# Fitting an antibody to the face of a four-helix bundle

The surface this antibody Fv covers lies along two helices of a four-helix bundle protein from an Acidobacteriota bacterium. It mixes greasy leucines and valines with polar and charged side chains. Every complex here is a computer model, and every binding outcome is a prediction drawn from it.

Target: MAILTDLVVWQLADELRNEVFRLVGAERVHGDFRFRDQIRSAVSGVAANIAEGYGRRSHAEFARFLDFAMGSLRETENWLLDGAARGYWTSKQTSSAKLLCKRLTVALNNLRKYLRSTQTP

Starting design: VH: EVQLVESGGGLVQPGGSLRLSCAASGFTSSDYIDHWVRQAPGKGLEWVAYIFTEIGATSYADSVKGRFTISADTSKNTAYLQMNSLRAEDTAVYYCAREDLGYFNGYLQGLQYWGQGTLVTVSS VL: DIQMTQSPSSLSASVGDRVTITCRASQSIYNFLAWYQQKPGKAPKLLIYSASSLQSGVPSRFSGSRSGTDFTLTISSLQPEDFATYYCQQDFYHNYVTFGQGTKVEIK

The two are predicted to dock like this:
């Protein structure tokens, strides 16, 4: 039986969190405490919602929490764009995080589809 | 049927240049990353570069950084590897490979598709 | 950089033997590991993805497992067509891709 940390969606979310934490460790970001708190909260919410849904008993509940994880992922993407607009990063410096976001989007969508397909009466 | 076909290999002198092409056909997914992987005669696989065209992300192995440039033309479904300042150690069969970002049941699928390779020989 | 140390570099075995090939990552790569088979003169073929998931069309005698940073490819009953070189591959970590050095499996 798989444990939470064996789930690919969780592993991608954890790696995204690590990459975002690396980006906000940059000196240009250092003094912008509100921005750092917001993006850290958003990206941490991705893994947190996956973990919450995994602890649920039904596929429908799990899929619902993957919807919430997707929301946190979109918020993280928006903060990455906002940080680039603030001059904290170049587009190239955010490439790794953007690729992680795309991989995670695909993985979340397909897992949600699988979970919902097993809910038919 | 999906297919990747490499072309552009050949014999070139040290310091010379070549451009490899990887033509893709039959693919329906838009979520992919194209890779170049090379294999020197009698040696193992060495990853060279990738491109994720959708977001413009590229990455290169240290052994080729600054000399090779990966690019893509989505209108032709073709990826390219521009190889400059070639050295004897660049002699290899060059494969293109495609990583489909799609997944089954939440798992990443690795490099699912490979071409048959094109030989590059760097020799005086 | 992630170093992938693959062992053994070669082995000989008889048809029907259980064969185990290992790959060790220099740091955690989660389940971001694939195994490939390559026969002489051919392109590599994906066998296992995400450490333990079997690619479509690959015989069930192939399996993969992970313990921490140690990854194992197992062939439960070696067949004559399994003569090949096997590579592990990590991808995705810090936008780098790394292959192990390969394991040549020879049939006695």
């Amino acid at each position: 039986m798989a444990i939470l940390t064996d789930l690919v969606v969780w592993q991608l979310a954890d790696e995204l969190r690590n990459e975002v934490f690396r980006l906000v460790g940059a000196e240009r970001v250092h003094g912008d405490f509100r921005f750092r708190d917001q993006i850290r909260s958003a990206v941490s919410g991705v893994a947190a919602n996956i973990a919450e849904g995994y602890g649920r008993r039904s596929h429908a509940e799990f899929a619902r929490f993957l919807d919430f994880a997707m929301g946190s992922l979109r918020e993280t993407e928006n903060w990455l764009l906002d940080g680039a607009a603030r001059g904290y990063w170049t587009s190239k410096q955010t490439s790794s995080a953007k690729l992680l976001c795309k991989r995670l989007t695909v993985a979340l969508n397909n897992l949600r589809k699988y979970l919902r397909s097993t809910q038919t009466p | 049927e999906v297919q990747l076909v490499e072309s552009g290999g050949g014999l070139v002198q040290p310091g010379g240049s070549l451009r490899l092409s990887c033509a893709a056909s039959g693919f329906t997914s838009s979520d992919y990353i194209d890779h170049w992987v090379r294999q020197a005669p009698g040696k193992g696989l060495e990853w060279v570069a990738y491109i994720f065209t959708e977001i413009g992300a590229t990455s290169y192995a240290d052994s080729v950084k600054g000399r090779f440039t990966i690019s893509a033309d989505t209108s032709k479904n073709t990826a390219y590897l521009q190889m400059n300042s070639l050295r004897a150690e660049d002699t290899a069969v060059y494969y293109c490979a495609r990583e489909d970002l799609g997944y089954f049941n939440g798992y990443l699928q690795g490099l699912q598709y490979w071409g048959q390779g094109t030989l590059v020989t760097v020799s005086s | 950089d992630i170093q992938m140390t693959q062992s053994p570099s070669s082995l000989s075995a008889s048809v029907g033997d259980r064969v185990t090939i290992t790959c060790r990552a220099s740091q955690s790569i989660y389940n971001f590991l694939a195994w490939y088979q390559q026969k002489p003169g051919k392109a590599p073929k994906l066998l296992i993805y995400s450490a333990s998931s079997l690619q479509s069309g690959v015989p069930s005698r192939f399996s993969g497992s992970r313990s921490g940073t140690d990854f194992t490819l197992t062939i439960s009953s070696l067949q004559p067509e399994d003569f090949a070189t096997y590579y592990c591959q990590q991808d995705f970590y810090h936008n780098y891709v790394t292959f192990g050095q390969g394991t040549k499996v020879e049939i006695k």

Numbering runs sequentially along each chain. Binder residues carry the label VH or VL, and unlabelled residues belong to the target. Each step modifies the working design, the best found so far.

## Step 1: VL S50W

Is a colleague right to expect VL S50W to weaken binding?

Result: No, predicted binding is comparable. VL Ser50 has no steady contact, whereas tryptophan reaches Val8 and Gln11. However, VL Phe32 loses Gln11 and VL Phe92 loses Leu100 and Arg103, which may cancel the gain. The serine stays.

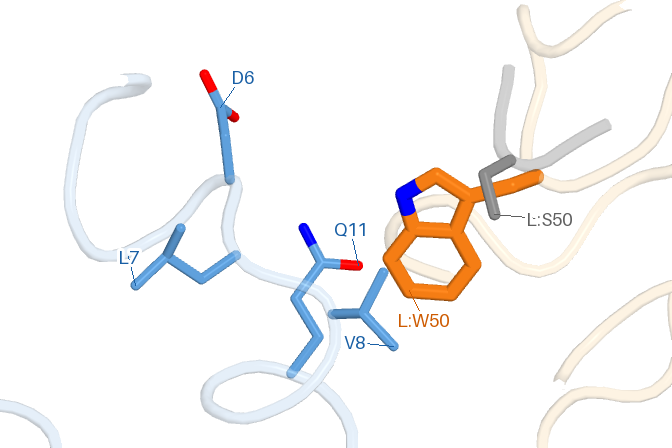
VL S50W near Val8 and Gln11, with the old side chain gray, the new one orange and target residues blue. Dashes in these pictures mark polar contacts in a single prediction; the text follows the consensus of the predictions, so the two can differ.

## Step 2: VH L101K

Does the VH L101K variant bind less or more avidly than the working design?

Result: Far less avidly, by prediction. VH Leu101 rests against Arg103, while the lysine variant cannot be placed reliably. A positive charge near Lys102 and Arg103 would plausibly be repelled. The swap is dropped.

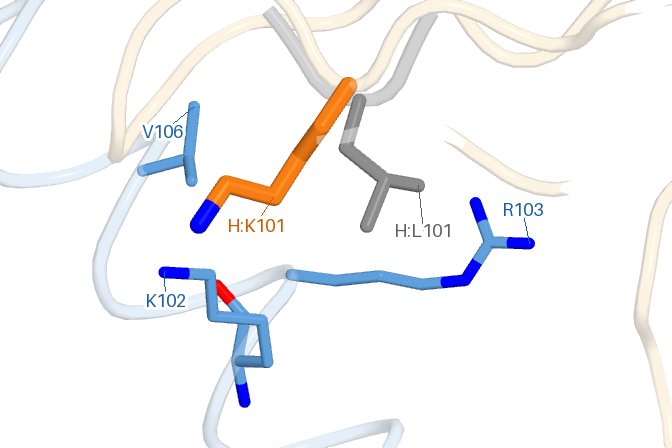
VH L101K, overlaid on the earlier pose, with Lys102, Arg103 and Val106.

## Step 3: VH Y103V and VL V97S

Which direction does binding move with VH Y103V and VL V97S?

Result: Nowhere; the prediction stays flat. Neither original residue holds a steady contact. Afterwards VH Val103 grazes Asn110, and VL Ser97 remains uninvolved. VH Leu101 and VL Phe92 lose some packing at no evident cost. Neither swap is kept.

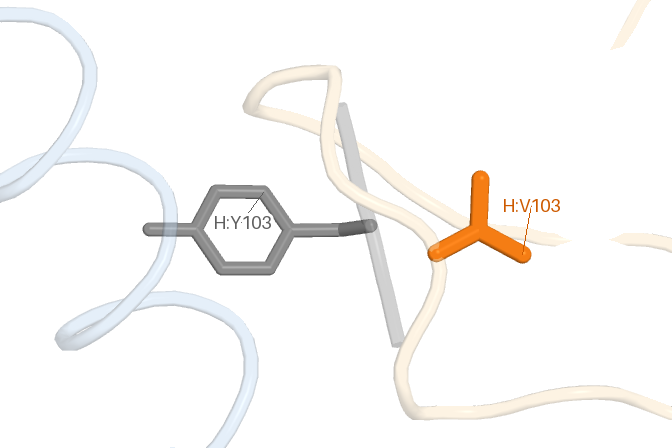
VH Y103V, with the old binder overlaid on the new pose and no target residue close enough to draw.

## Step 4: VL N31S

Would VL N31S make the binder poorer, as a colleague suspects?

Result: No, it is predicted to bind more strongly. VL Asn31 hydrogen-bonds to the backbone of Asp6 and, through its own backbone, to Gln11. Serine gives up Asp6 but keeps the Gln11 bond and adds another through its hydroxyl. The shorter polar group seems better placed, and it joins the working design.

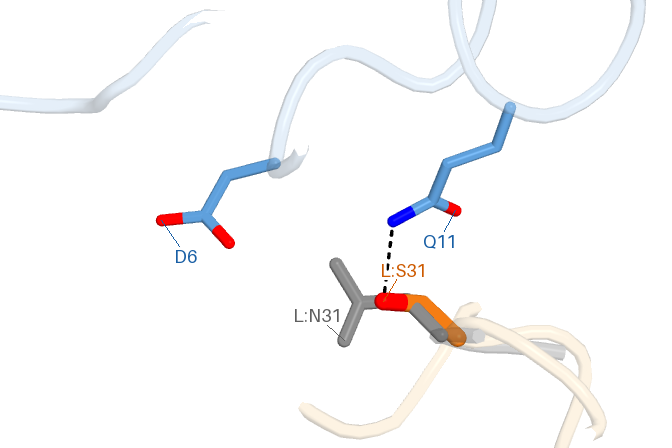
VL N31S with Asp6 and Gln11.

## Step 5: VH G102N

Is the VH G102N variant less or more avid?

Result: About equally avid in the model. VH Gly102 only brushes Val106, and asparagine brushes both Val106 and Asn110. VH Leu101 gains packing against Val106, but these additions apparently count for little. The glycine remains.

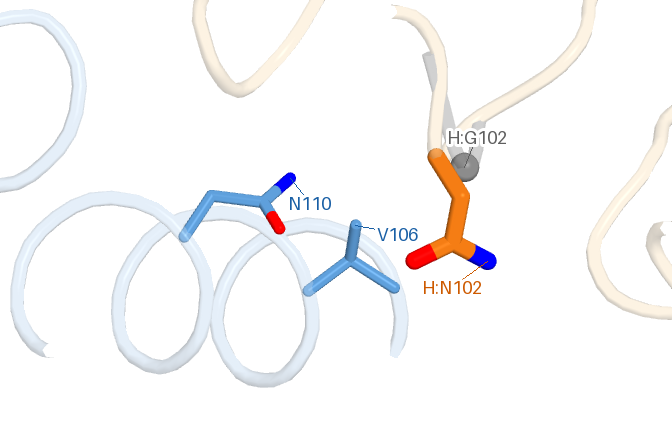
VH G102N with Val106 and Asn110.

## Step 6: VH A57H

Which way does VH A57H move binding?

Result: Upward, in the prediction. VH Ala57 scarcely reaches Ser95. Histidine hydrogen-bonds to it and lies against Ser95, Ser96 and Leu99, so a polar ring appears to suit this partly greasy edge.

VH Ile55 shifts from Leu99 to Ser95, while VH Leu101 loses packing with Arg103 and VL Tyr93 with Glu15. The histidine is carried forward.

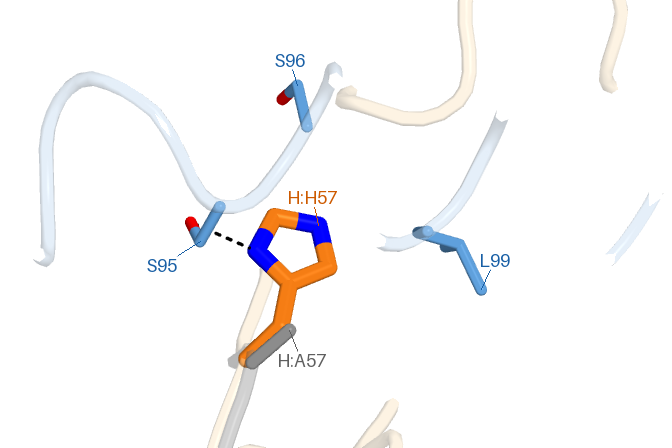
VH A57H with Ser95, Ser96 and Leu99.

## Step 7: VH Y107S

A colleague thinks VH Y107S binds more poorly than the working design. Is that so?

Result: No, computed binding is comparable. VH Tyr107 touches Val8, Leu12, Arg103 and Ala107 and hydrogen-bonds to Arg103, whereas serine holds no steady contact. VL Tyr93 regains Glu15, but the contacts do not explain why so large a loss is tolerated. The tyrosine is retained.

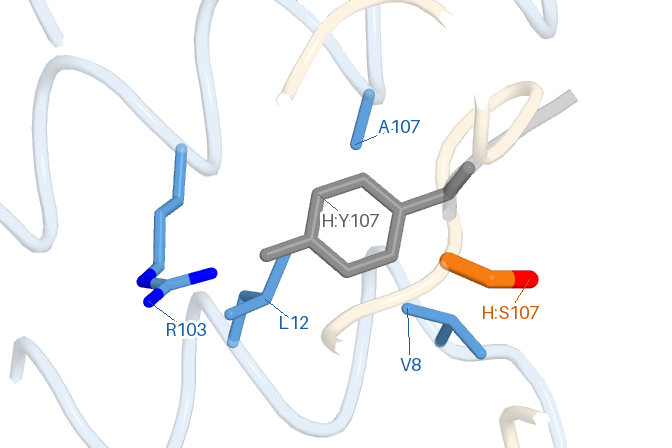
VH Y107S with Val8, Leu12, Arg103 and Ala107.

## Step 8: VL N95D

Does VL N95D make binding less or more avid?

Result: Neither, according to the model. Both side chains hydrogen-bond to Ser96, as their similar shapes would suggest. Elsewhere, VL Tyr93 gains Glu15 and the VH Phe104 backbone loses its bond to Asn110. The working design is unchanged.

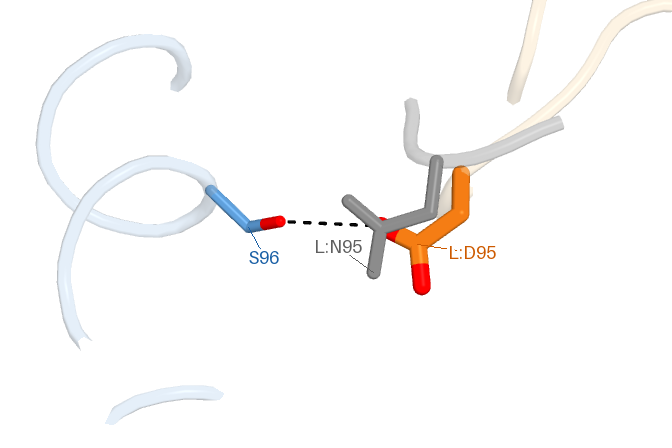
VL N95D with Ser96.

## Step 9: VH I33E and VL F32Y

Where does binding go with VH I33E and VL F32Y together?

Result: Sharply downward, by prediction. VH Ile33 sits against Leu99, and VL Phe32 against Gln11 and Leu12. The variant has no dependable modelled position. Putting a charge or a hydroxyl against a leucine could be costly, but the blame cannot be divided. Both swaps are discarded.

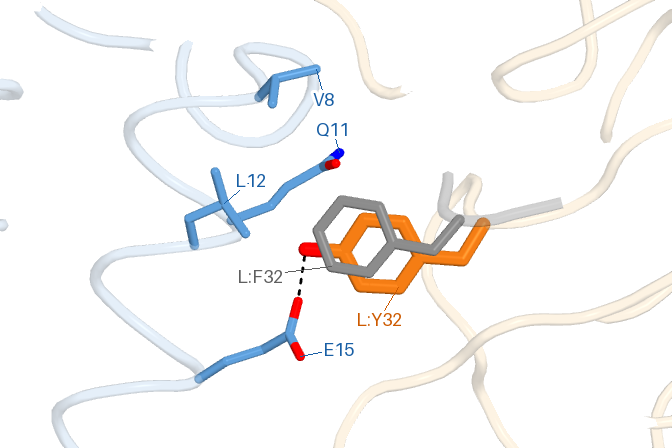
VL F32Y with Val8, Gln11, Leu12 and Glu15.

## Step 10: VH L101D and VL D91N

Is a colleague correct that VH L101D with VL D91N weakens binding?

Result: Yes, predicted binding is far poorer. VH Leu101 now lightly touches Lys102, Arg103 and Val106, and VL Asp91 forms a salt bridge with Arg103. The variant's placement is uncertain. Either neutralizing that bridge or putting a charge in place of leucine could be responsible. Neither swap survives.

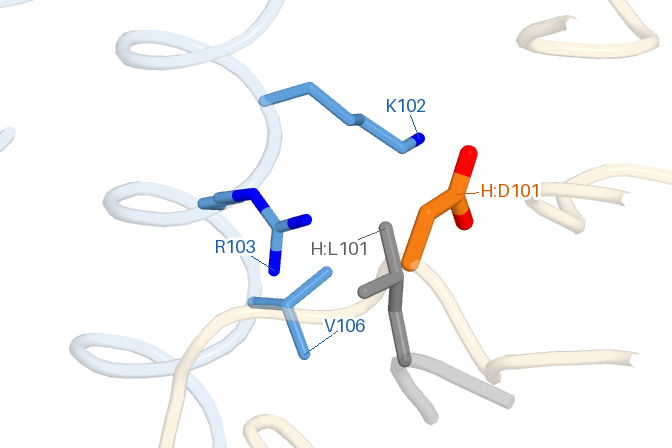
VH L101D, overlaid on the earlier pose, with Lys102, Arg103 and Val106.

## Step 11: VL S31A

Does the VL S31A variant bind less or more avidly?

Result: Less avidly, in the prediction. Alanine keeps the backbone bond to Gln11 but has no hydroxyl for the second bond. The VH Phe104 bond to Asn110 also goes, though step 8 tolerates that loss. Serine thus outperforms both asparagine and alanine, probably through its hydroxyl, and stays.

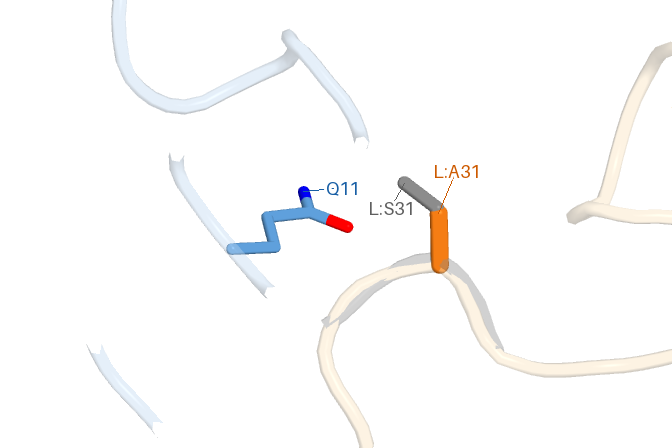
VL S31A with Gln11.

## Step 12: VH G106E

Which direction does binding take with VH G106E?

Result: It stays level in the model. The VH Gly106 backbone hydrogen-bonds to Asn110, which glutamate merely skims. The VH Asn105 backbone takes up a bond to Asn110 and VH Leu101 regains Arg103, perhaps compensating. The glycine is kept.

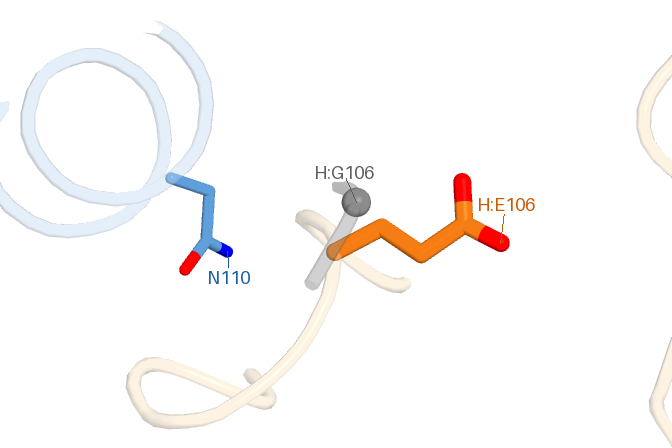
VH G106E with Asn110.

## Step 13: VH Y50W and VH G102M

Do VH Y50W and VH G102M impair binding, as a colleague believes?

Result: Yes, severely, by prediction. VH Tyr50 leans on Leu99, and VH Gly102 just reaches Val106. With both enlarged, the model finds no trustworthy arrangement. Crowding is plausible at either site, although position 102 accepts asparagine in step 5. The pair is set aside.

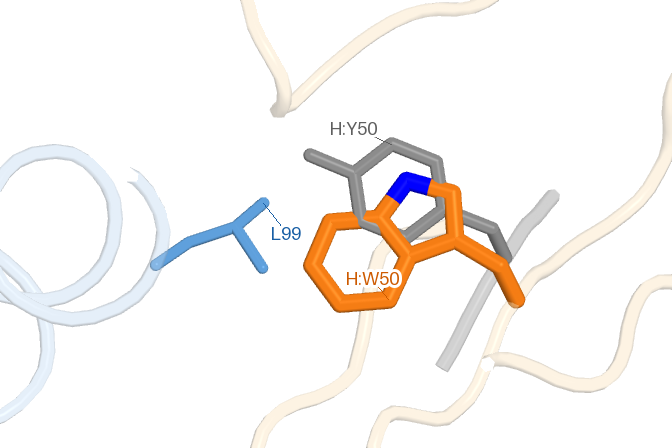
VH Y50W with Leu99.

## Step 14: VH F52W

Is the VH F52W variant less or more avid than the working design?

Result: Much less avid, as computed. VH Phe52 covers Leu99 and Lys102, and tryptophan extends to Arg103 and Val106 as well. VH Ile55 gains Lys102, the VH Leu101 backbone bonds to Asn110, and VL Tyr30 bonds to Asn18.

Yet VH Asp31 loses its packing and salt bridge with Lys102, and VH Ile33 loses Leu99. The larger ring seems to disrupt contacts worth more than those it adds. Phenylalanine stays.

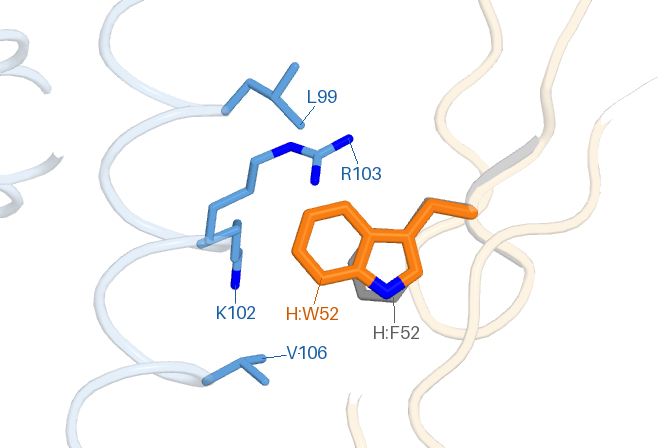
VH F52W with Leu99, Lys102, Arg103 and Val106, the old binder overlaid on the new pose.

## Step 15: VH F104G and VL Y93L

Which way does binding move with VH F104G and VL Y93L?

Result: Upward, the model predicts. VH Phe104 bonds to Asn110 through its backbone, while glycine has no steady contact. VL Tyr93 only skirts Glu15 and Arg22, whereas leucine settles against Glu15.

VL Phe92 trades Glu15 for Leu12, VH Asp31 gains Val106, and VH Leu101 regains Arg103. The interface may seat better overall, but neither swap can be credited alone. Both are adopted.

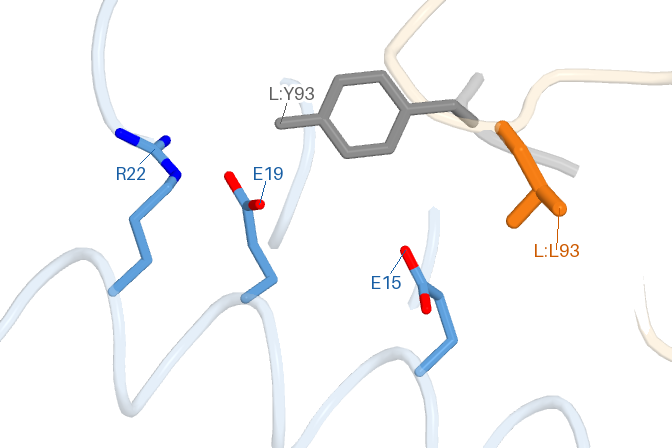
VL Y93L with Glu15, Glu19 and Arg22.

## Step 16: VH E54D

Should we share a colleague's view that VH E54D binds more poorly?

Result: No, predicted binding is comparable. VH Glu54 forms a salt bridge with Lys102, which the shorter aspartate hardly reaches. That bridge appears dispensable, perhaps because VH Asp31 also pairs with the lysine. The glutamate remains.

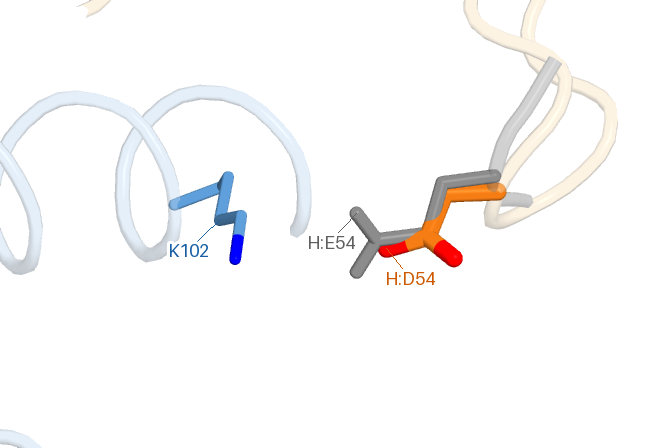
VH E54D with Lys102.

## What this target wants

The best design carries VH A57H, VH F104G, VL N31S and VL Y93L. It has a confidently modelled interface and is predicted to bind far better than the start.

Final design: VH: EVQLVESGGGLVQPGGSLRLSCAASGFTSSDYIDHWVRQAPGKGLEWVAYIFTEIGHTSYADSVKGRFTISADTSKNTAYLQMNSLRAEDTAVYYCAREDLGYGNGYLQGLQYWGQGTLVTVSS VL: DIQMTQSPSSLSASVGDRVTITCRASQSIYSFLAWYQQKPGKAPKLLIYSASSLQSGVPSRFSGSRSGTDFTLTISSLQPEDFATYYCQQDFLHNYVTFGQGTKVEIK

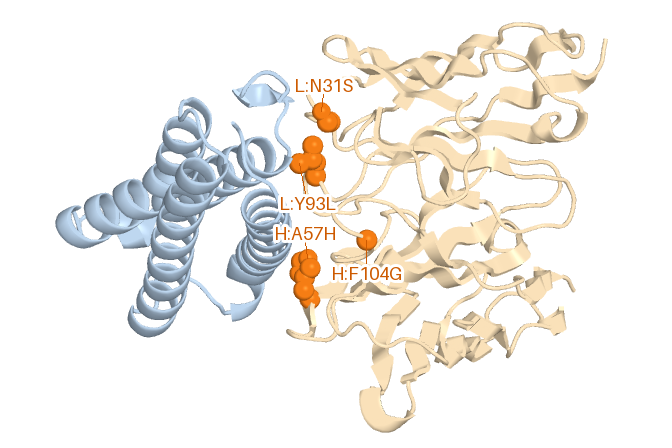
The final complex, with the target pale blue, the binder pale orange and side chains that differ from the start as orange spheres.

The predictions favor a snug hydrophobic cover for Leu99, supplied by VH Ile33, VH Tyr50 and VH Phe52, with a polar ring at VH 57 reaching Ser95. The neighboring Lys102 and Arg103 pair with acids, namely VH Asp31 for the lysine and VH Glu99 and VL Asp91 for the arginine. VH Leu101 adds an uncharged contact alongside.

On the other helix, the models favor a small hydroxyl at VL 31 for Gln11. VL Phe32 and VL Phe92 cover Leu12, and VL Leu93 fits against Glu15. Individual swaps at VH 54, 106 and 107 matter little in the predictions, despite the contacts they remove.

The models argue against lysine at VH 101, tryptophan at VH 52 and alanine at VL 31. On evidence from paired swaps only, they also discourage acids at VH 33 or 101, tyrosine at VL 32, neutralizing VL Asp91, and enlarging VH 50 and 102 together. Extra contacts are not enough to improve predicted binding when they displace useful neighbors.